Engineer: The target is ribonuclease VapC from Halobacteria: MLLDTSFLIDLMNGEEGAVEKARELEADLVQQRLSAMTLFELYYGIARASRSAEERETVESVLASKPIHPADTAVMRKAGRLSGELANDGTPVGDVIIAATAQVVDEPVLTRNESDFDRLGVDIESY

The starting nanobody, numbered sequentially along its chain, is: QVQLVESGGGMVQPGGSLRLSCAASGFFFSLAIMSWVRRAPGKGPEWVSTIGGLGSYTSYADSVKGRFTISRDNAKNTLYLQMNSLKPEDTALYYCARQKFFGGDGEYDHWGQGTQVTVSS

Folding the sequences together gives this model.
């Protein structure tokens, strides 16, 4: 299962749906994997936060417990193709990189926002 | 369902001590940034203290620095506030609050019912 960045934010905010889904994944021993793009997005958020030390502590706790797939040549080649095929549709590059990572590892994307990934050719798991 | 239940309040003389507890359930407590917030009679909420998810980072309002200590026990899903050298102006309803992650200052998404602290002769 490749986790979308919004799922981790919802989990850290204690959103009931995200908490229940995380418990389900743990009980079923489902591997929880992150895109390297999620690193970028979380550290961007920390840099903007008013309580950045406390938020960094929480983020680093979450990152330490989950494998991160790198944005390597395979991911970035696929992201470039997906982004080019979607030209002028306004899809954020971050979502394209997450979707490309999911395709490389052959895992569904866990997200609250199915519409963000509908056009990116990935299997979607919602919560 | 998220639950925060405060306890440990009471009446105490000036200079006394109390330890507040907040039992948490329905979320991953160790990921949550937790705060104590108090509301004195006729006043709005006043931030008291904040602690990061692992407890390594703490901060305090100037009015309580050196007298109050925030802590947490993640194995017991419990937040604490040790209050020493209590003053009449510390009289308030004390709330355990969960901070919204990537929210603004004072942006809390869940509150307990509070526990009353009364400091009087």
């Amino acid at each position: 299962m490749l986790l979308d960045t919004s799922f981790l934010i919802d989990l850290m905010n204690g959103e009931e749906g995200a908490v229940e889904k995380a418990r389900e994944l743990e009980a079923d021993l489902v591997q929880q994997r992150l895109s390297a793009m999620t690193l970028f997005e979380l550290y961007y958020g920390i840099a903007r936060a008013s309580r950045s030390a406390e938020e960094r502590e929480t983020v680093e706790s979450v990152l330490a417990s989950k494998p991160i797939h790198p944005a390597d040549t395979a991911v970035m080649r696929k992201a470039g193709r997906l982004s080019g095929e979607l030209a002028n549709d306004g899809t954020p590059v971050g979502d394209v990189i997450i979707a490309a990572t999911a395709q490389v590892v052959d895992e569904p994307v866990l997200t609250r926002n199915e519409s963000d990934f509908d056009r990116l050719g990935v299997d979607i798991e919602s919560y | 369902q998220v639950q925060l239940v405060e306890s440990g309040g009471g009446m105490v003389q000036p200079g006394g001590s109390l330890r507040l507890s907040c039992a948490a359930s329905g979320f991953f407590f160790s990921l949550a940034i937790m705060s104590w917030v108090r509301r004195a009679p006729g006043k709005g909420p006043e931030w008291v203290s904040t602690i990061g998810g692992l407890g390594s980072y703490t901060s305090y309002a100037d009015s309580v620095k050196g007298r109050f200590t925030i802590s947490r026990d993640n194995a017991k899903n419990t937040l604490y506030l040790q209050m020493n050298s209590l003053k009449p102006e510390d009289t308030a309803l004390y709330y355990c609050a969960r901070q919204k992650f990537f929210g603004g200052d004072g942006e809390y998404d869940h509150w307990g019912q509070g526990t009353q602290v009364t400091v009087s002769s």

Analyst: All structures and binding outcomes here are computational estimates, and none has been measured.

Engineer: What happens in the first round, with F101K and F102Q in the binder's CDR3?

Analyst: The pair is predicted to destabilize the complex. Originally, F101 lies against target M12, N13, E55, T58 and V59, and F102 against target I9, L42, G45, I46 and E55. The variant cannot be placed reliably, but polar side chains probably suit these largely nonpolar patches poorly.

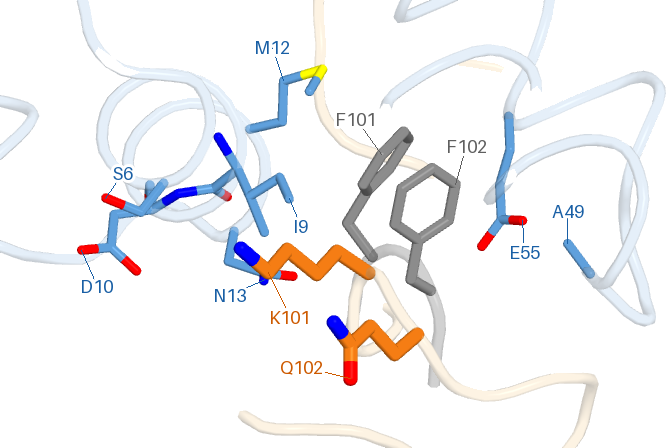
F101K and F102Q are overlaid on the earlier pose near target I9, M12, N13 and E55, with old side chains gray, new ones orange and target residues blue. Throughout, dashed lines are the polar contacts of just the one model drawn; the description keeps to bonds found in a majority of the models.

Engineer: And F27L in CDR1 with G55Q in CDR2?

Analyst: That variant ranks lower than the start. Binder F27 only grazes target G14, V19 and R23, and binder G55 hardly reaches target E57. Those light contacts do not explain the drop, and the new binding geometry is uncertain.

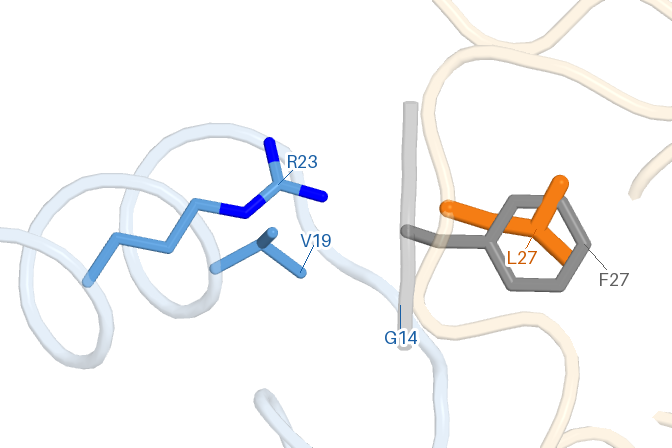
F27L is shown with target G14, V19 and R23.

Engineer: How does G52N in CDR2 fare?

Analyst: It scores below the start. The glycine sits at the edge of contact with target E54 and E57. Asparagine may be too large for the space, though there is no dependable model of its placement.

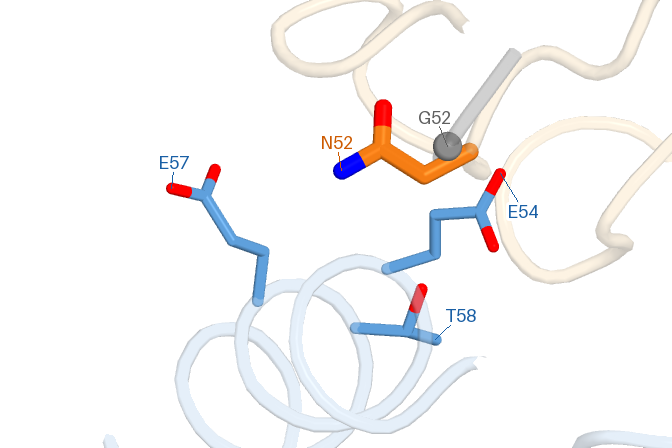
G52N appears beside target E54, E57 and T58.

Engineer: What about L54N with F101N?

Analyst: Together they are predicted to be harmful. Binder L54 rests against target E57 and hydrogen-bonds to it through the backbone, while F101 covers the patch around target M12. Losing hydrophobic surface is a plausible cause, but the variant's position is unresolved and neither substitution is isolated.

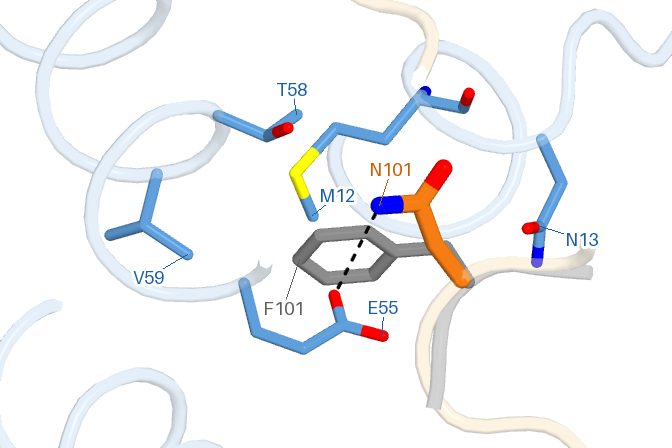
F101N is drawn among target M12, N13, E55, T58 and V59.

Engineer: What does G52S do?

Analyst: The modelled interface improves greatly, making this the current lead. Where glycine hardly made contact, serine fits against target E54 and hydrogen-bonds to target E57. A small hydroxyl donor seems well matched to that carboxylate, outweighing the loss of binder R98's contact with target G14 and binder D105's hydrogen bond to target S50.

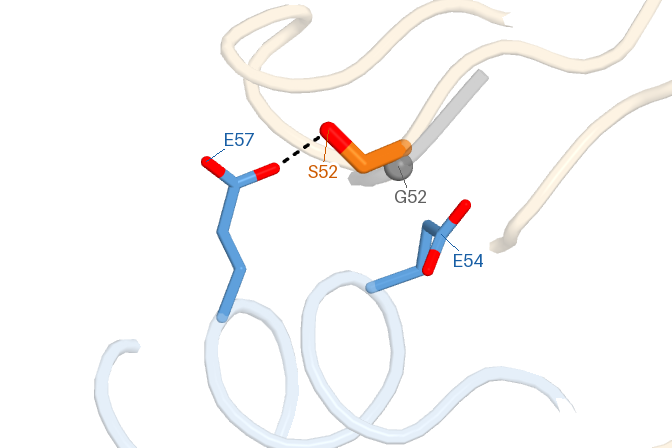
G52S is shown with target E54 and E57.

Engineer: And Y57A, further along CDR2?

Analyst: It ranks far below the current lead. The tyrosine spans target A53, E54 and E57, whereas alanine reaches only E54. Gains elsewhere, including a hydrogen bond from binder Q99 to target R51, apparently cannot replace the ring's broad coverage of the helix.

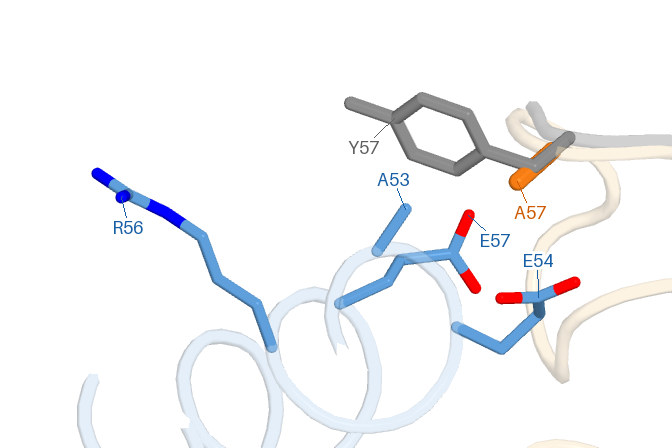
Y57A appears against target A53, E54, R56 and E57.

Engineer: How does S52D compare?

Analyst: It is predicted to destabilize the complex severely. No trustworthy arrangement emerges, but aspartate would replace serine's hydrogen-bond donor with a negative charge beside target E54 and E57. Since asparagine also fared poorly here, size may matter along with repulsion.

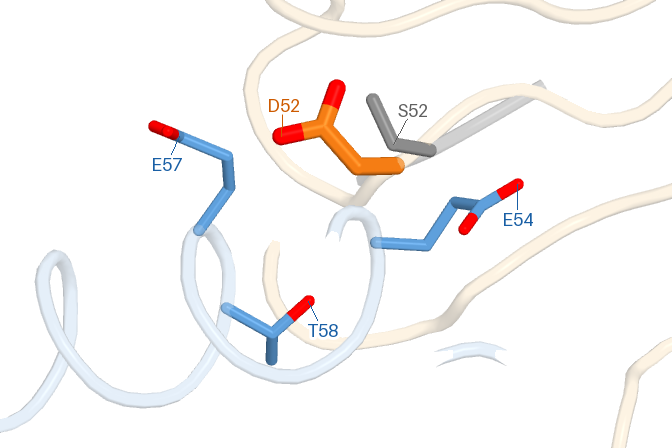
S52D is drawn near target E54, E57 and T58.

Engineer: What comes of L31V in CDR1 together with L54W?

Analyst: The modelled interface deteriorates sharply. Valine keeps the backbone hydrogen bond to target T58 but loses leucine's packing against target L11, T58 and V62. Tryptophan preserves the contacts with target E57 and adds target S61. The shorter reach at binder position 31 is a likely cause, although the bulky tryptophan could contribute.

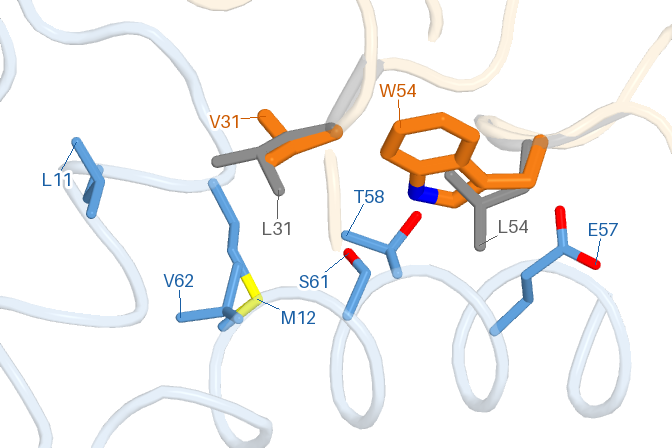
L31V and L54W are shown with target L11, E57, T58, S61 and V62.

Engineer: And the round combining G53N and F101I?

Analyst: It scores above the current lead and replaces it, so both substitutions join G52S. Glycine offered only a backbone hydrogen bond to target E57. Asparagine nestles against target E57 and T58 and hydrogen-bonds to T58, its backbone and target S61.

Isoleucine keeps contact with target M12, N13 and T58, including the backbone bond to N13, but gives up E55 and V59 in this model. Binder L31 also shifts its packing from target T58 to S61. The new hydrogen bonds could explain the gain, but the two substitutions cannot be credited separately.

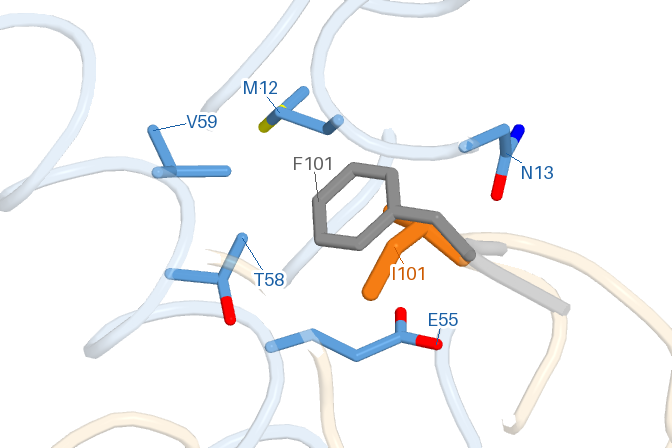
F101I appears among target M12, N13, E55, T58 and V59.

Engineer: What is the effect of D109T in CDR3?

Analyst: It is predicted to be helpful and is carried forward. Aspartate only skims target N13, while threonine settles against it. Binder R98 also gains contact with N13 and a hydrogen bond to the backbone of target M12, though binder F102 loses its packing against target E55. Removing a nearby negative charge may free the arginine to engage the target.

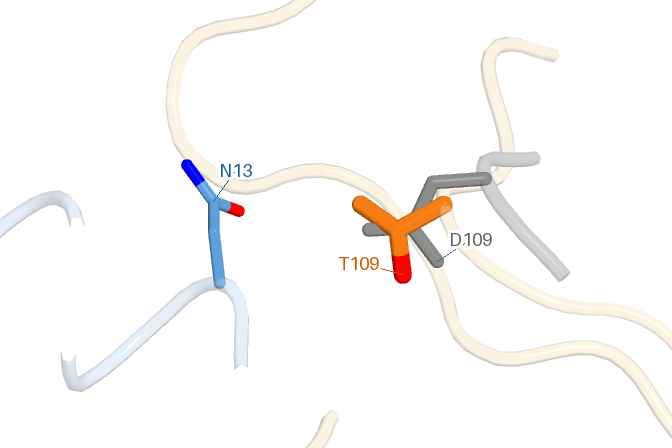
D109T is shown beside target N13.

Engineer: How about N53Q?

Analyst: That ranks much lower than the current lead. Glutamine still touches target E57 and T58 and bonds to E57 and S61, but the hydrogen bonds to T58 and its backbone disappear. Binder L31 also loses target S61. The extra methylene probably carries the same amide out of alignment.

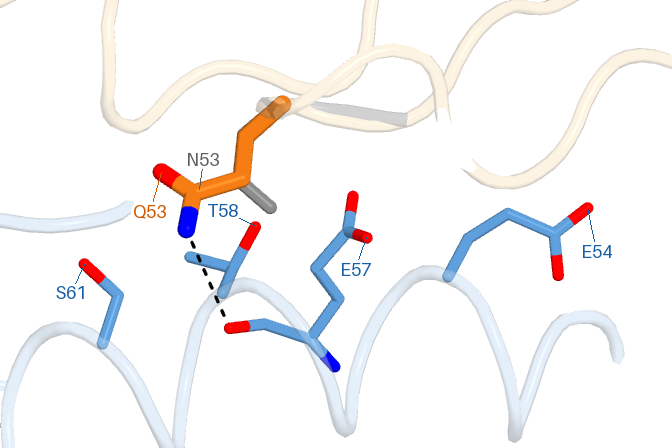
N53Q is drawn with target E54, E57, T58 and S61.

Engineer: And L54K next door?

Analyst: It is predicted to be harmless, with no real gain, so leucine stays. Lysine makes the same backbone hydrogen bond and packing contact with target E57, and no salt bridge appears. This suggests that the position does not strictly need a hydrophobic residue.

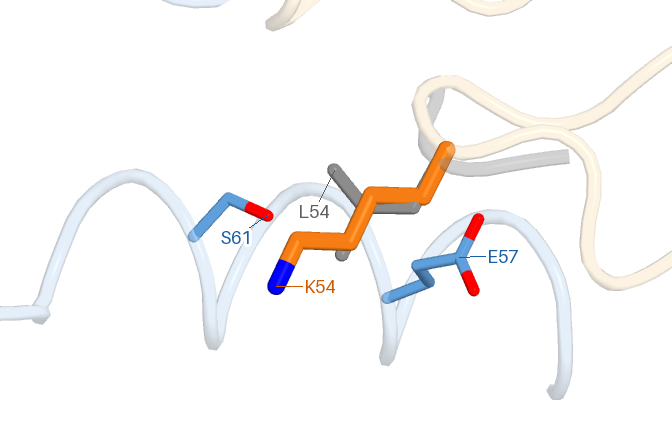
L54K appears near target E57 and S61.

Engineer: What does F102Y change?

Analyst: The variant scores about level with the current lead, which keeps phenylalanine. Either ring sits against target I9, L42, G45 and I46, with a backbone hydrogen bond to target E55. Tyrosine adds a bond to the backbone of L42, which may only repay the cost of taking its hydroxyl out of water.

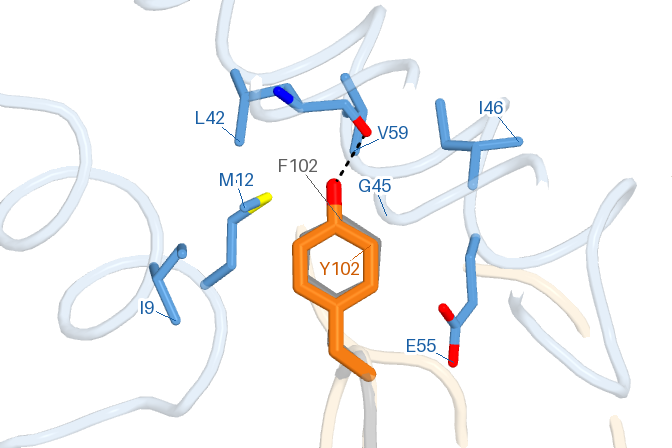
F102Y is shown among target I9, L42, G45, I46 and E55.

Engineer: What happens with T50D and N53R in CDR2?

Analyst: They are predicted to be very harmful. Threonine touches and hydrogen-bonds to target R51, whereas aspartate scarcely reaches it despite the opposite charge. Arginine keeps the bonds to target E57 and S61 but, like glutamine, loses those to T58. Binder Y57 also loses target E57, and binder S59 its bond to target R51. Either substitution could be responsible, and extra CDR3 packing does not compensate.

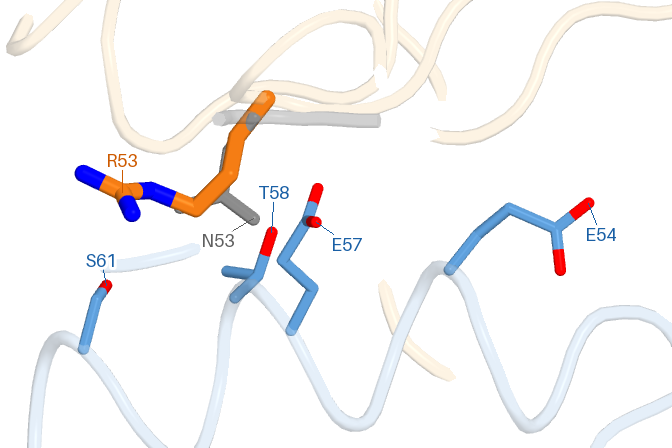
N53R is drawn beside target E54, E57, T58 and S61.

Engineer: And I33K in CDR1 with K100S in CDR3?

Analyst: The modelled interface deteriorates. Isoleucine lies against target E54 and E55, and the new lysine forms salt bridges with both while packing only against E54. Binder position 100 stays peripheral. Despite some CDR3 gains, binder L31 loses its backbone bond to target T58, and binder T50 and S59 lose interactions with target R51. The salt bridges may not repay those losses and the cost of partly burying a charge.

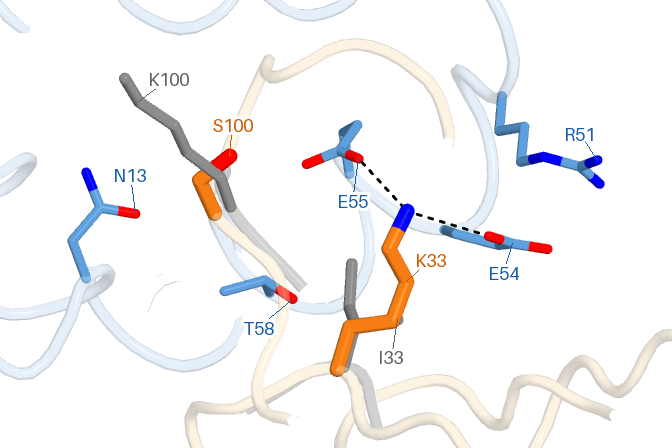
I33K and K100S appear with target N13, R51, E54 and E55.

Engineer: What if K100S is paired with Q99Y?

Analyst: The ranking is essentially unchanged, and the current lead stays. Tyrosine trades glutamine's hydrogen bond to target R51 for packing against it, while serine, like lysine, only brushes target N13 and E55. That hints that I33K drove the previous round's decline, though K100S never appears alone.

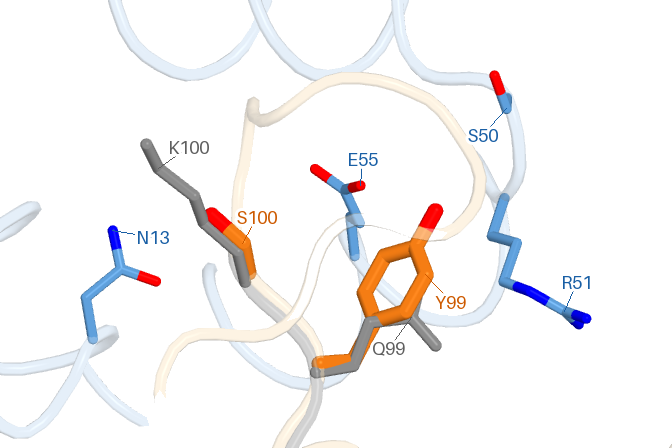
Q99Y and K100S are shown with target N13, S50, R51 and E55.

Engineer: Which design ranks highest overall?

Analyst: The one carrying G52S, G53N, F101I and D109T. It ranks far above the start, and its interface is predicted with confidence. Its sequence is: QVQLVESGGGMVQPGGSLRLSCAASGFFFSLAIMSWVRRAPGKGPEWVSTISNLGSYTSYADSVKGRFTISRDNAKNTLYLQMNSLKPEDTALYYCARQKIFGGDGEYTHWGQGTQVTVSS

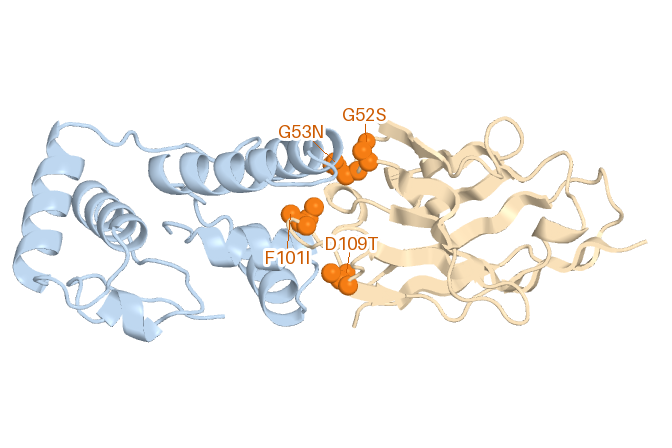
The whole final complex is shown with the target pale blue, the binder pale orange and the side chains that differ from the start as orange spheres.

Engineer: So what does this target want from a binder?

Analyst: Along the target helix bearing E54, E57, T58 and S61, the predictions favor short, neutral hydrogen-bonding side chains: serine at binder position 52 and asparagine at 53. They also favor a broad ring at binder 57 and, on evidence from paired substitutions, leucine at 31, isoleucine at 33 and threonine at 50.

Hydrophobic side chains cover the other patches in the model, with binder F28 against target L11 and V19, binder I101 against target M12 and T58, and phenylalanine or tyrosine at binder 102 against target I9, L42 and I46. Near target N13, threonine is preferred to aspartate at binder 109, alongside binder R98. Binder positions 54, 99 and 100 appear to allow some variation.

The predictions disfavor asparagine or aspartate at binder 52, longer side chains at 53, alanine at 57 and, less certainly, polar replacements such as lysine or asparagine at 101 and glutamine at 102. No variant that adds a charge opposite a nearby target charge ranks higher, so fit and hydrogen-bond geometry look like the better guides here.